Mutations in a minibinder against an Anaeramoeba ubiquitin-conjugating enzyme

The starting design is an 85-residue helical minibinder that rests against a helix and neighboring loops of a ubiquitin-conjugating enzyme family protein from Anaeramoeba. All structures here are modeled, so every effect on binding is a prediction, not a measurement.

Target sequence: MSDSDSSYSTSNEDPETSSGSEIIDDDDDEDYDSDDDFGFDAIKPTNEKREDKIDPVEDELAKRATTVATKALVKEFRAMKALGPEQGIKTELVKDDLFHWHVRLSDFDPKEGLQKDLLKTKDKNILLSVQFPEGFPFDPPYIRVVRPRFQFLTGHVTIGGAICTQLLTKSGWTPAYSMESVIIQLRAGMDEGKARLDLNRHDEYGEMEAKQAFMRFVSKYGWKV

Starting design: MGEKFIKELIEEMEFELEYDEESLMKSYGNPKEVASYMLAILSSILIGKKKGLAEEFENNPEFQEALKEFIEKFKKVLERFEKLQ

Folding the sequences together gives this model.
């Protein structure tokens, strides 16, 4: 009983193969393979002007940025998966893409109108889409509500499903945020904003309608930097 | 309050009015998402009426003018839908 277990905090998980915890994906360079133009390529101009030549310096810098983001995301995703079911937060990868998560929020305060509205929906949860830039964790993720639709001016969710908070902008983001704390803050903001659902709409928010709503919100309030 | 609700709705409508239909389609990617967003504004007006704002909407000239122009643009967006069919 002794020696073997009491003082052994986590020392004998076996990371011996070294980076046990992080190696799971390090050696697979697939996270920054050429066929994954995820997120990063979605925001670049993509006019594909002169792609025949690759500047080796630019290529290496992009690979380093992707590696940093990948390591951070592996850590954050594991922390999110470790959350107990009682927290009402369930995280999954979209199409096995580490840079694109679905997060489902459930079990809100039963005294709140949002929870009462959710109980009238099929899934009884709020589905968030979280898309990470290659510059994560130094750049914020883009987070939007996919469904259900919120009533206008409730829950800090725009009419297009973007979440109105400076925390998700470059001016208010800090690399020190954990994704758990971010999701908890967004959840708390929905309650603080007295979120209610538009139960007459059953369709999801579109990705582009949400991006436009987010950009308008940021433009409206982005002057404080 | 009702004053903030109406003001924010006017701002949402006026943003859509600043751009021609082609620019809106480009920004939203396709006519369906433009229409979906514009429909959400109309749904919000209906919800506001259910919450007792119908008289405030009717008696606000800025809102009524924005709504009139918004509806005309929505019709043009819907015509673009028809042409894509």

Binder helix 1 runs past target F152, R216 and K220, helix 2 meets Q212, and helix 3 lies across I159, R149, R201 and E209. Throughout, residues numbered up to 85 are the binder's and higher numbers are the target's. Each mutant is compared with the parent, the best design so far.

The first mutant is K4->Q/A40->L/S43->D. In the parent, K4 grazes L153, A40 lies against I159, and S43 hydrogen-bonds to D198. The mutant is predicted to bind far worse and has no reliable pose. An aspartate facing D198 may be repelled, and leucine may fit poorly among the charged residues around position 40.

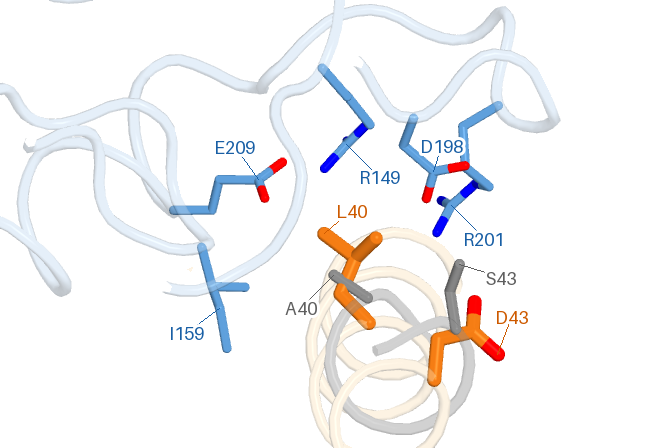
A40->L and S43->D near target R149, I159, D198 and R201, with old side chains gray, new ones orange and target residues blue. In every panel, a dashed line is a polar contact in that particular model; the text goes by what most predictions agree on, which may be fewer bonds.

E16->R/S27->Q/Y37->H alters all three interface helices. E16 forms a salt bridge with R216, S27 touches Q212, and Y37 contacts I159, G160, E209 and R216. The mutant scores far below the parent, with no dependable placement. Arginine at 16 would face a like charge, and histidine would cover less surface than tyrosine.

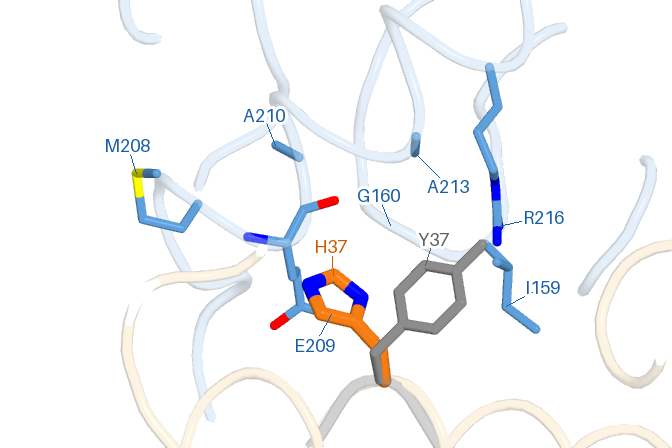
Y37->H laid onto the parent's pose, near target I159, G160, E209 and R216.

S27->M/S43->Q/L46->E replaces the serines that hydrogen-bond to Q212 (through the backbone) and D198, plus a leucine with no lasting target contact. It is predicted to weaken binding sharply, and its pose is uncertain. Longer side chains may not fit where the serines sit, although no single mutation is isolated.

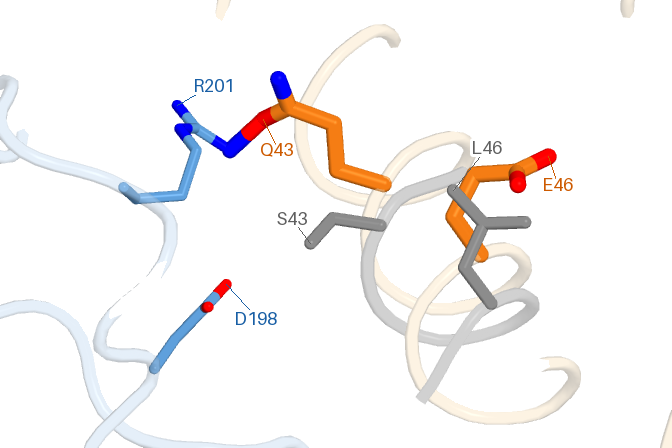
S43->Q and L46->E with target D198 and R201.

In F5->W/L39->F, the original residues rest on F152 and R201, respectively. The pair is predicted to destabilize the complex greatly, leaving no credible arrangement to inspect. Both replacements are larger, so crowding is a plausible cause.

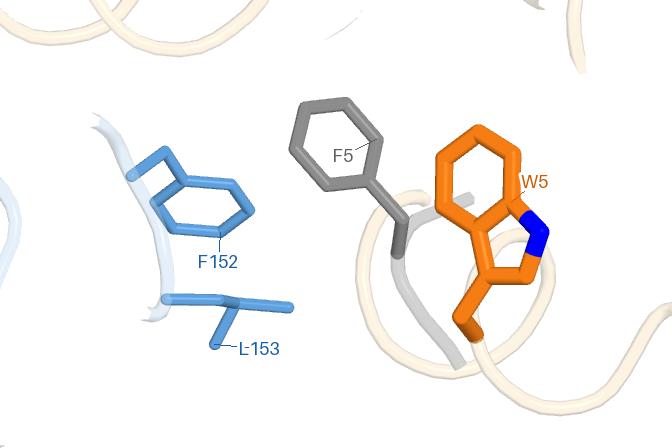
F5->W laid onto the parent's pose, beside target F152 and L153.

F15->Y/S36->D/Y37->H changes a phenylalanine lying on R216, a serine hydrogen-bonded to R149 and E209, and the tyrosine spanning I159 and R216. This mutant is far inferior by the score and does not dock convincingly. Aspartate at 36 might repel E209, and Y37->H is shared with an earlier large loss.

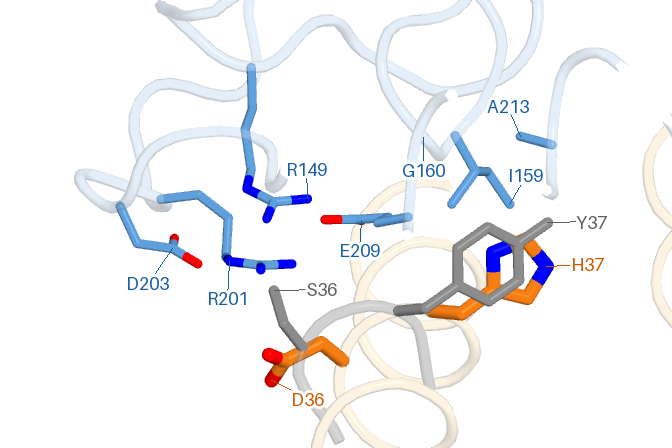
Y37->H and S36->D near target R149, I159, R201 and E209.

E12->D/F15->Q is confined to helix 1, where E12 touches F152 and pairs with R216, and F15 covers R216. Predicted binding is much worse, and no clear pose emerges. Aspartate keeps the charge, whereas glutamine gives up the ring, so lost aromatic packing is a reasonable suspect.

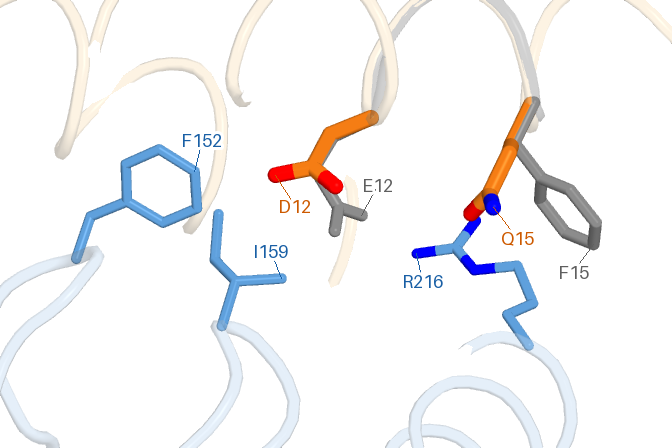
E12->D and F15->Q laid onto the parent's pose, with target F152, I159 and R216.

In L9->P/Y28->H/E33->R, L9 originally contacts F152, Y28 leans on E209 and Q212, and E33 hydrogen-bonds to the backbone of M208 and E209. The mutant scores far below the parent and lacks a trustworthy pose. Proline probably disrupts helix 1, and arginine cannot accept hydrogen bonds from the backbone amides at the start of the target helix.

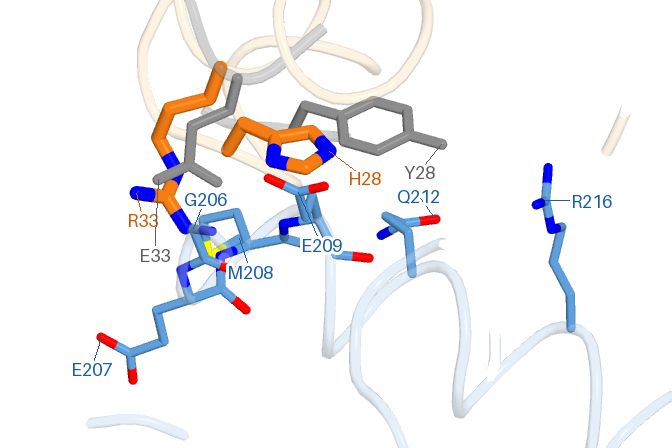
E33->R and Y28->H laid onto the parent's pose, near target M208, E209 and Q212.

S27->N/E33->K/S44->L replaces the serine at Q212, the same backbone-binding glutamate, and a serine set against F152. It is predicted to weaken binding greatly, and the model cannot place it reliably. A positive charge suits the amino end of a helix poorly, and leucine may crowd F152.

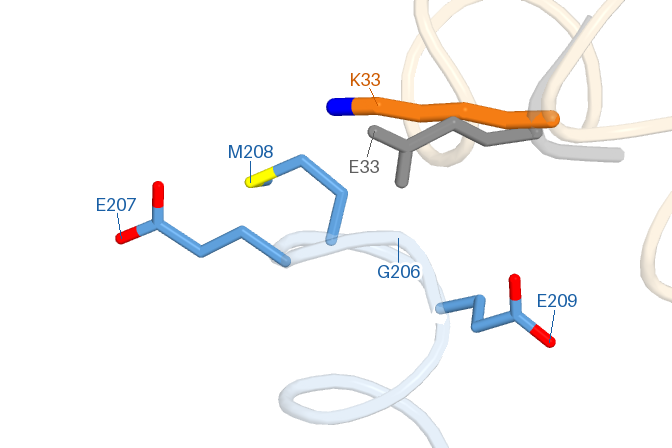
E33->K laid onto the parent's pose, beside target G206, E207, M208 and E209.

L9->R/Y28->R/I41->M changes residues that contact F152 (L9), E209 and Q212 (Y28), and I159 (I41). The complex is predicted to be strongly destabilized, with no well-defined pose. The arginines may spoil nonpolar packing while adding positive charge near a surface already rich in it.

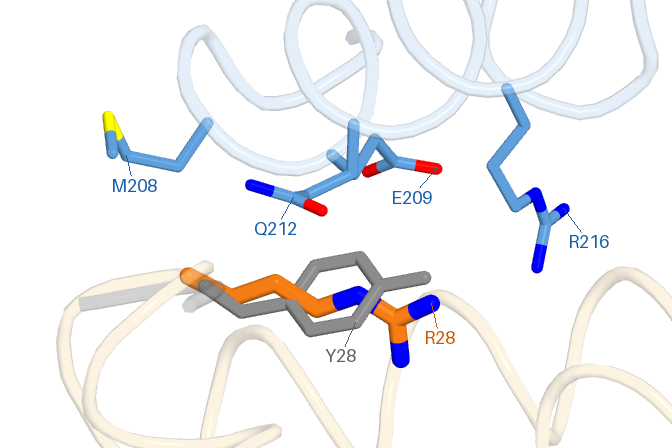
Y28->R laid onto the parent's pose, near target E209, Q212 and R216.

E12->N/Y37->N/L39->I alters two partners of R216 and the leucine against R201. The result is far inferior by the score, and its placement is unresolved. The asparagines remove both a negative charge and a large ring near R216, either of which could account for the loss.

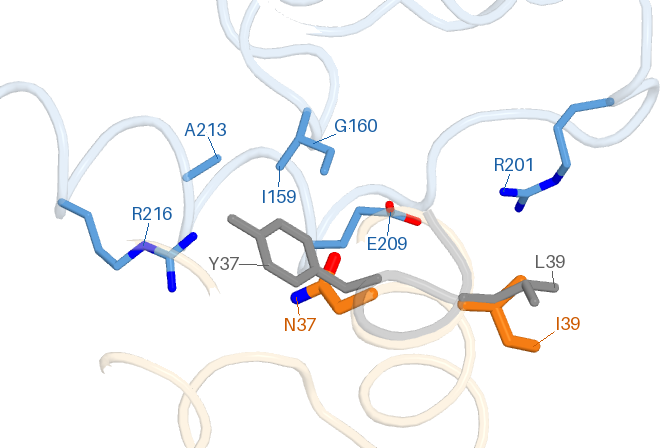
Y37->N and L39->I laid onto the parent's pose, near target I159, R201 and R216.

E12->K/E33->L/Y37->E involves the salt bridge from E12 to R216, the hydrogen bonds from E33 to the target backbone, and the packing of Y37 on I159. It is predicted to bind much worse, again without a believable pose. Lysine likely repels R216, leucine's side chain cannot hydrogen-bond, and glutamate would approach E209.

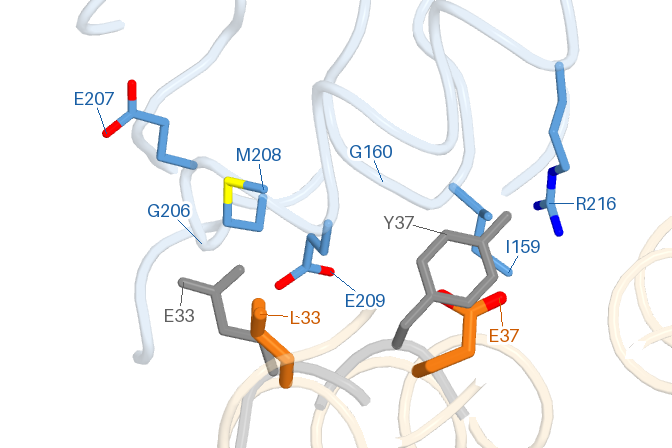
Y37->E and E33->L laid onto the parent's pose, near target I159, M208, E209 and R216.

Y28->F/A40->D removes the hydroxyl from the ring against E209 and Q212 and replaces the alanine on I159. The mutant is predicted to strengthen binding greatly and becomes the parent. F28 keeps the tyrosine's contacts. D40 still touches I159 and forms salt bridges with R149 and R201, which probably outweigh its closeness to D198 and E209, although the two mutations are not tested apart. Elsewhere, E12 loses its salt bridge to R216 and gains contact with I159, and S36 loses its hydrogen bond to R149.

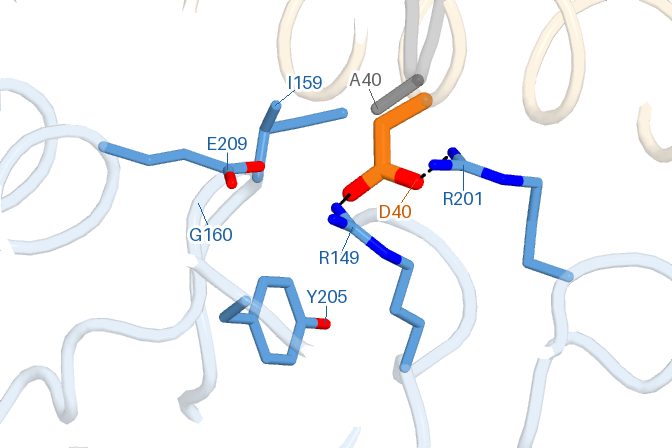
A40->D among target R149, I159, R201 and E209.

E12->D/V34->L/L39->G is made on this new parent, in which E12 lies on F152 and I159, V34 has no persistent target contact, and L39 rests on R201. It is predicted to bind better, and all three mutations are carried forward. D12 restores the salt bridge to R216, the G39 backbone hydrogen-bonds to R201, and L34 stays off the interface. E16 also gains a hydrogen bond to Q212. The new polar contacts may explain the gain. Because E12->D is also part of the earlier loss with F15->Q, that loss more likely reflects the glutamine or the different background.

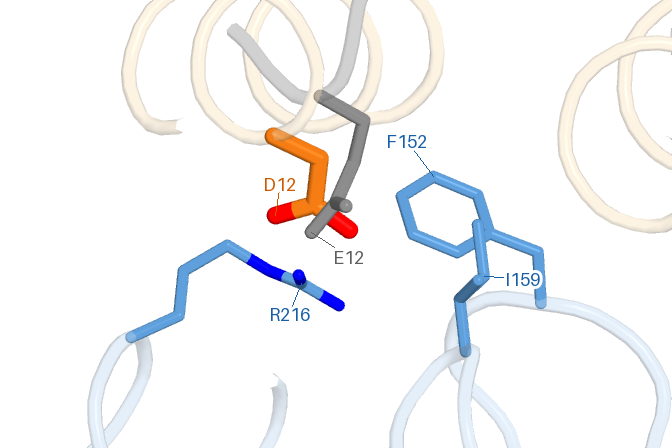
E12->D with target F152, I159 and R216.

In E16->K/Y37->L/K50->I, E16 originally binds Q212 and R216, Y37 contacts I159 and R216, and K50 only brushes N200. The mutant scores far below the parent and has no secure pose. Charge reversal beside R216 and loss of the tyrosine are both likely contributors, each echoing earlier mutants.

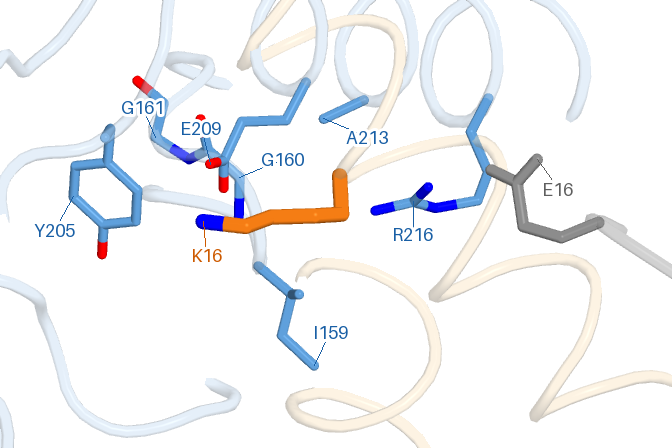
E16->K laid onto the parent's pose, near target E209, A213 and R216.

F5->Y/F15->Y/S23->E adds hydroxyls to the rings on F152 and L153 (F5) and on R216 and S219 (F15), and changes a serine with no stable target contact. It is superior by the score and becomes the parent. The tyrosines keep the same partners and E23 makes no lasting contact, so the contacts do not explain the gain. The earlier loss involving F15->Y now seems more attributable to S36->D or Y37->H.

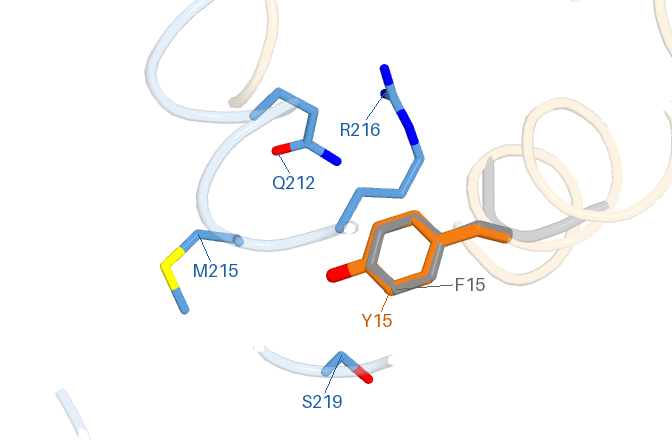
F15->Y beside target Q212, M215, R216 and S219.

D12->Y/I41->T replaces the aspartate paired with R216 and an isoleucine that now only skims I159. It is predicted to destabilize the complex greatly, and the parent is retained. Y12 lies on I159 instead of R216, while T41 remains marginal. Y5 loses contact with L153, and S36 trades its hydrogen bonds to R149 and E209 for one to D203. Losing the salt bridge and accommodating a bulky ring probably shift the interface.

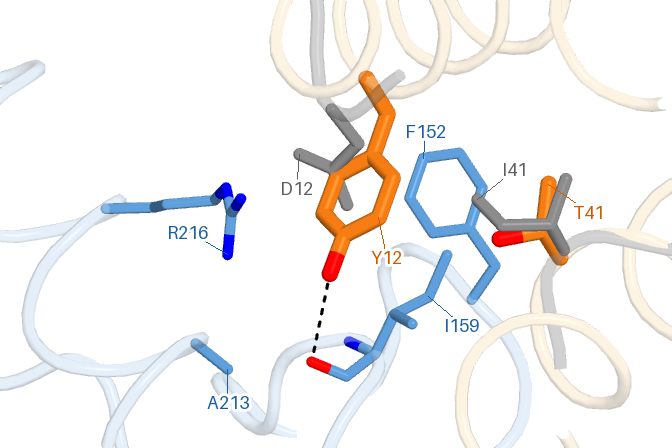
D12->Y and I41->T near target F152, I159 and R216.

The best design overall carries F5->Y/E12->D/F15->Y/S23->E/Y28->F/V34->L/L39->G/A40->D. It is predicted to bind far better than the starting design, and its interface is modeled with confidence.

Final design: MGEKYIKELIEDMEYELEYDEEELMKSFGNPKELASYMGDILSSILIGKKKGLAEEFENNPEFQEALKEFIEKFKKVLERFEKLQ

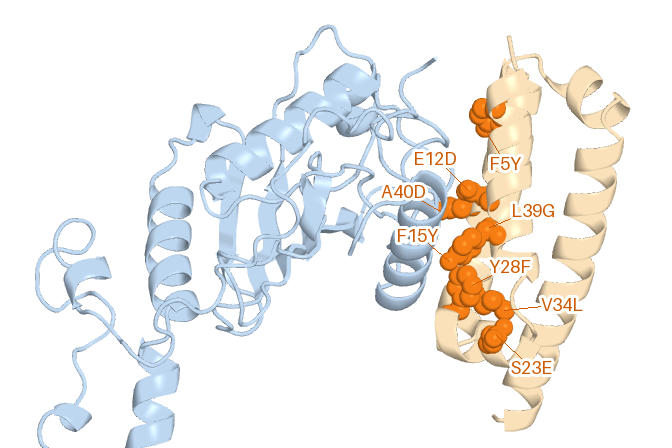
The final complex, with the target pale blue, the binder pale orange, and side chains that differ from the start as orange spheres.

The predictions favor a binder that meets this target's basic residues with acidic ones: aspartate at 40 for R149 and R201, D12 and E16 for R216, and E8 and E11 for K220. They also favor glutamate at 33, against the backbone at the start of the target helix. Packing comes from Y5 and L9 on F152, Y15 on R216, F28 on E209 and Q212, and Y37 between I159 and R216. Small polar serines are retained at 27, 36, 43 and 44, and glycine is accommodated at 39.

The predictions disfavor positive charge at 12, 16, 28 or 33, aspartate at 36 or 43 beside the target's acids, proline in helix 1, bulky rings at 12 or 39, and loss of the ring at 15 or 37. Every mutant combines several changes, so these preferences for individual positions remain inferences.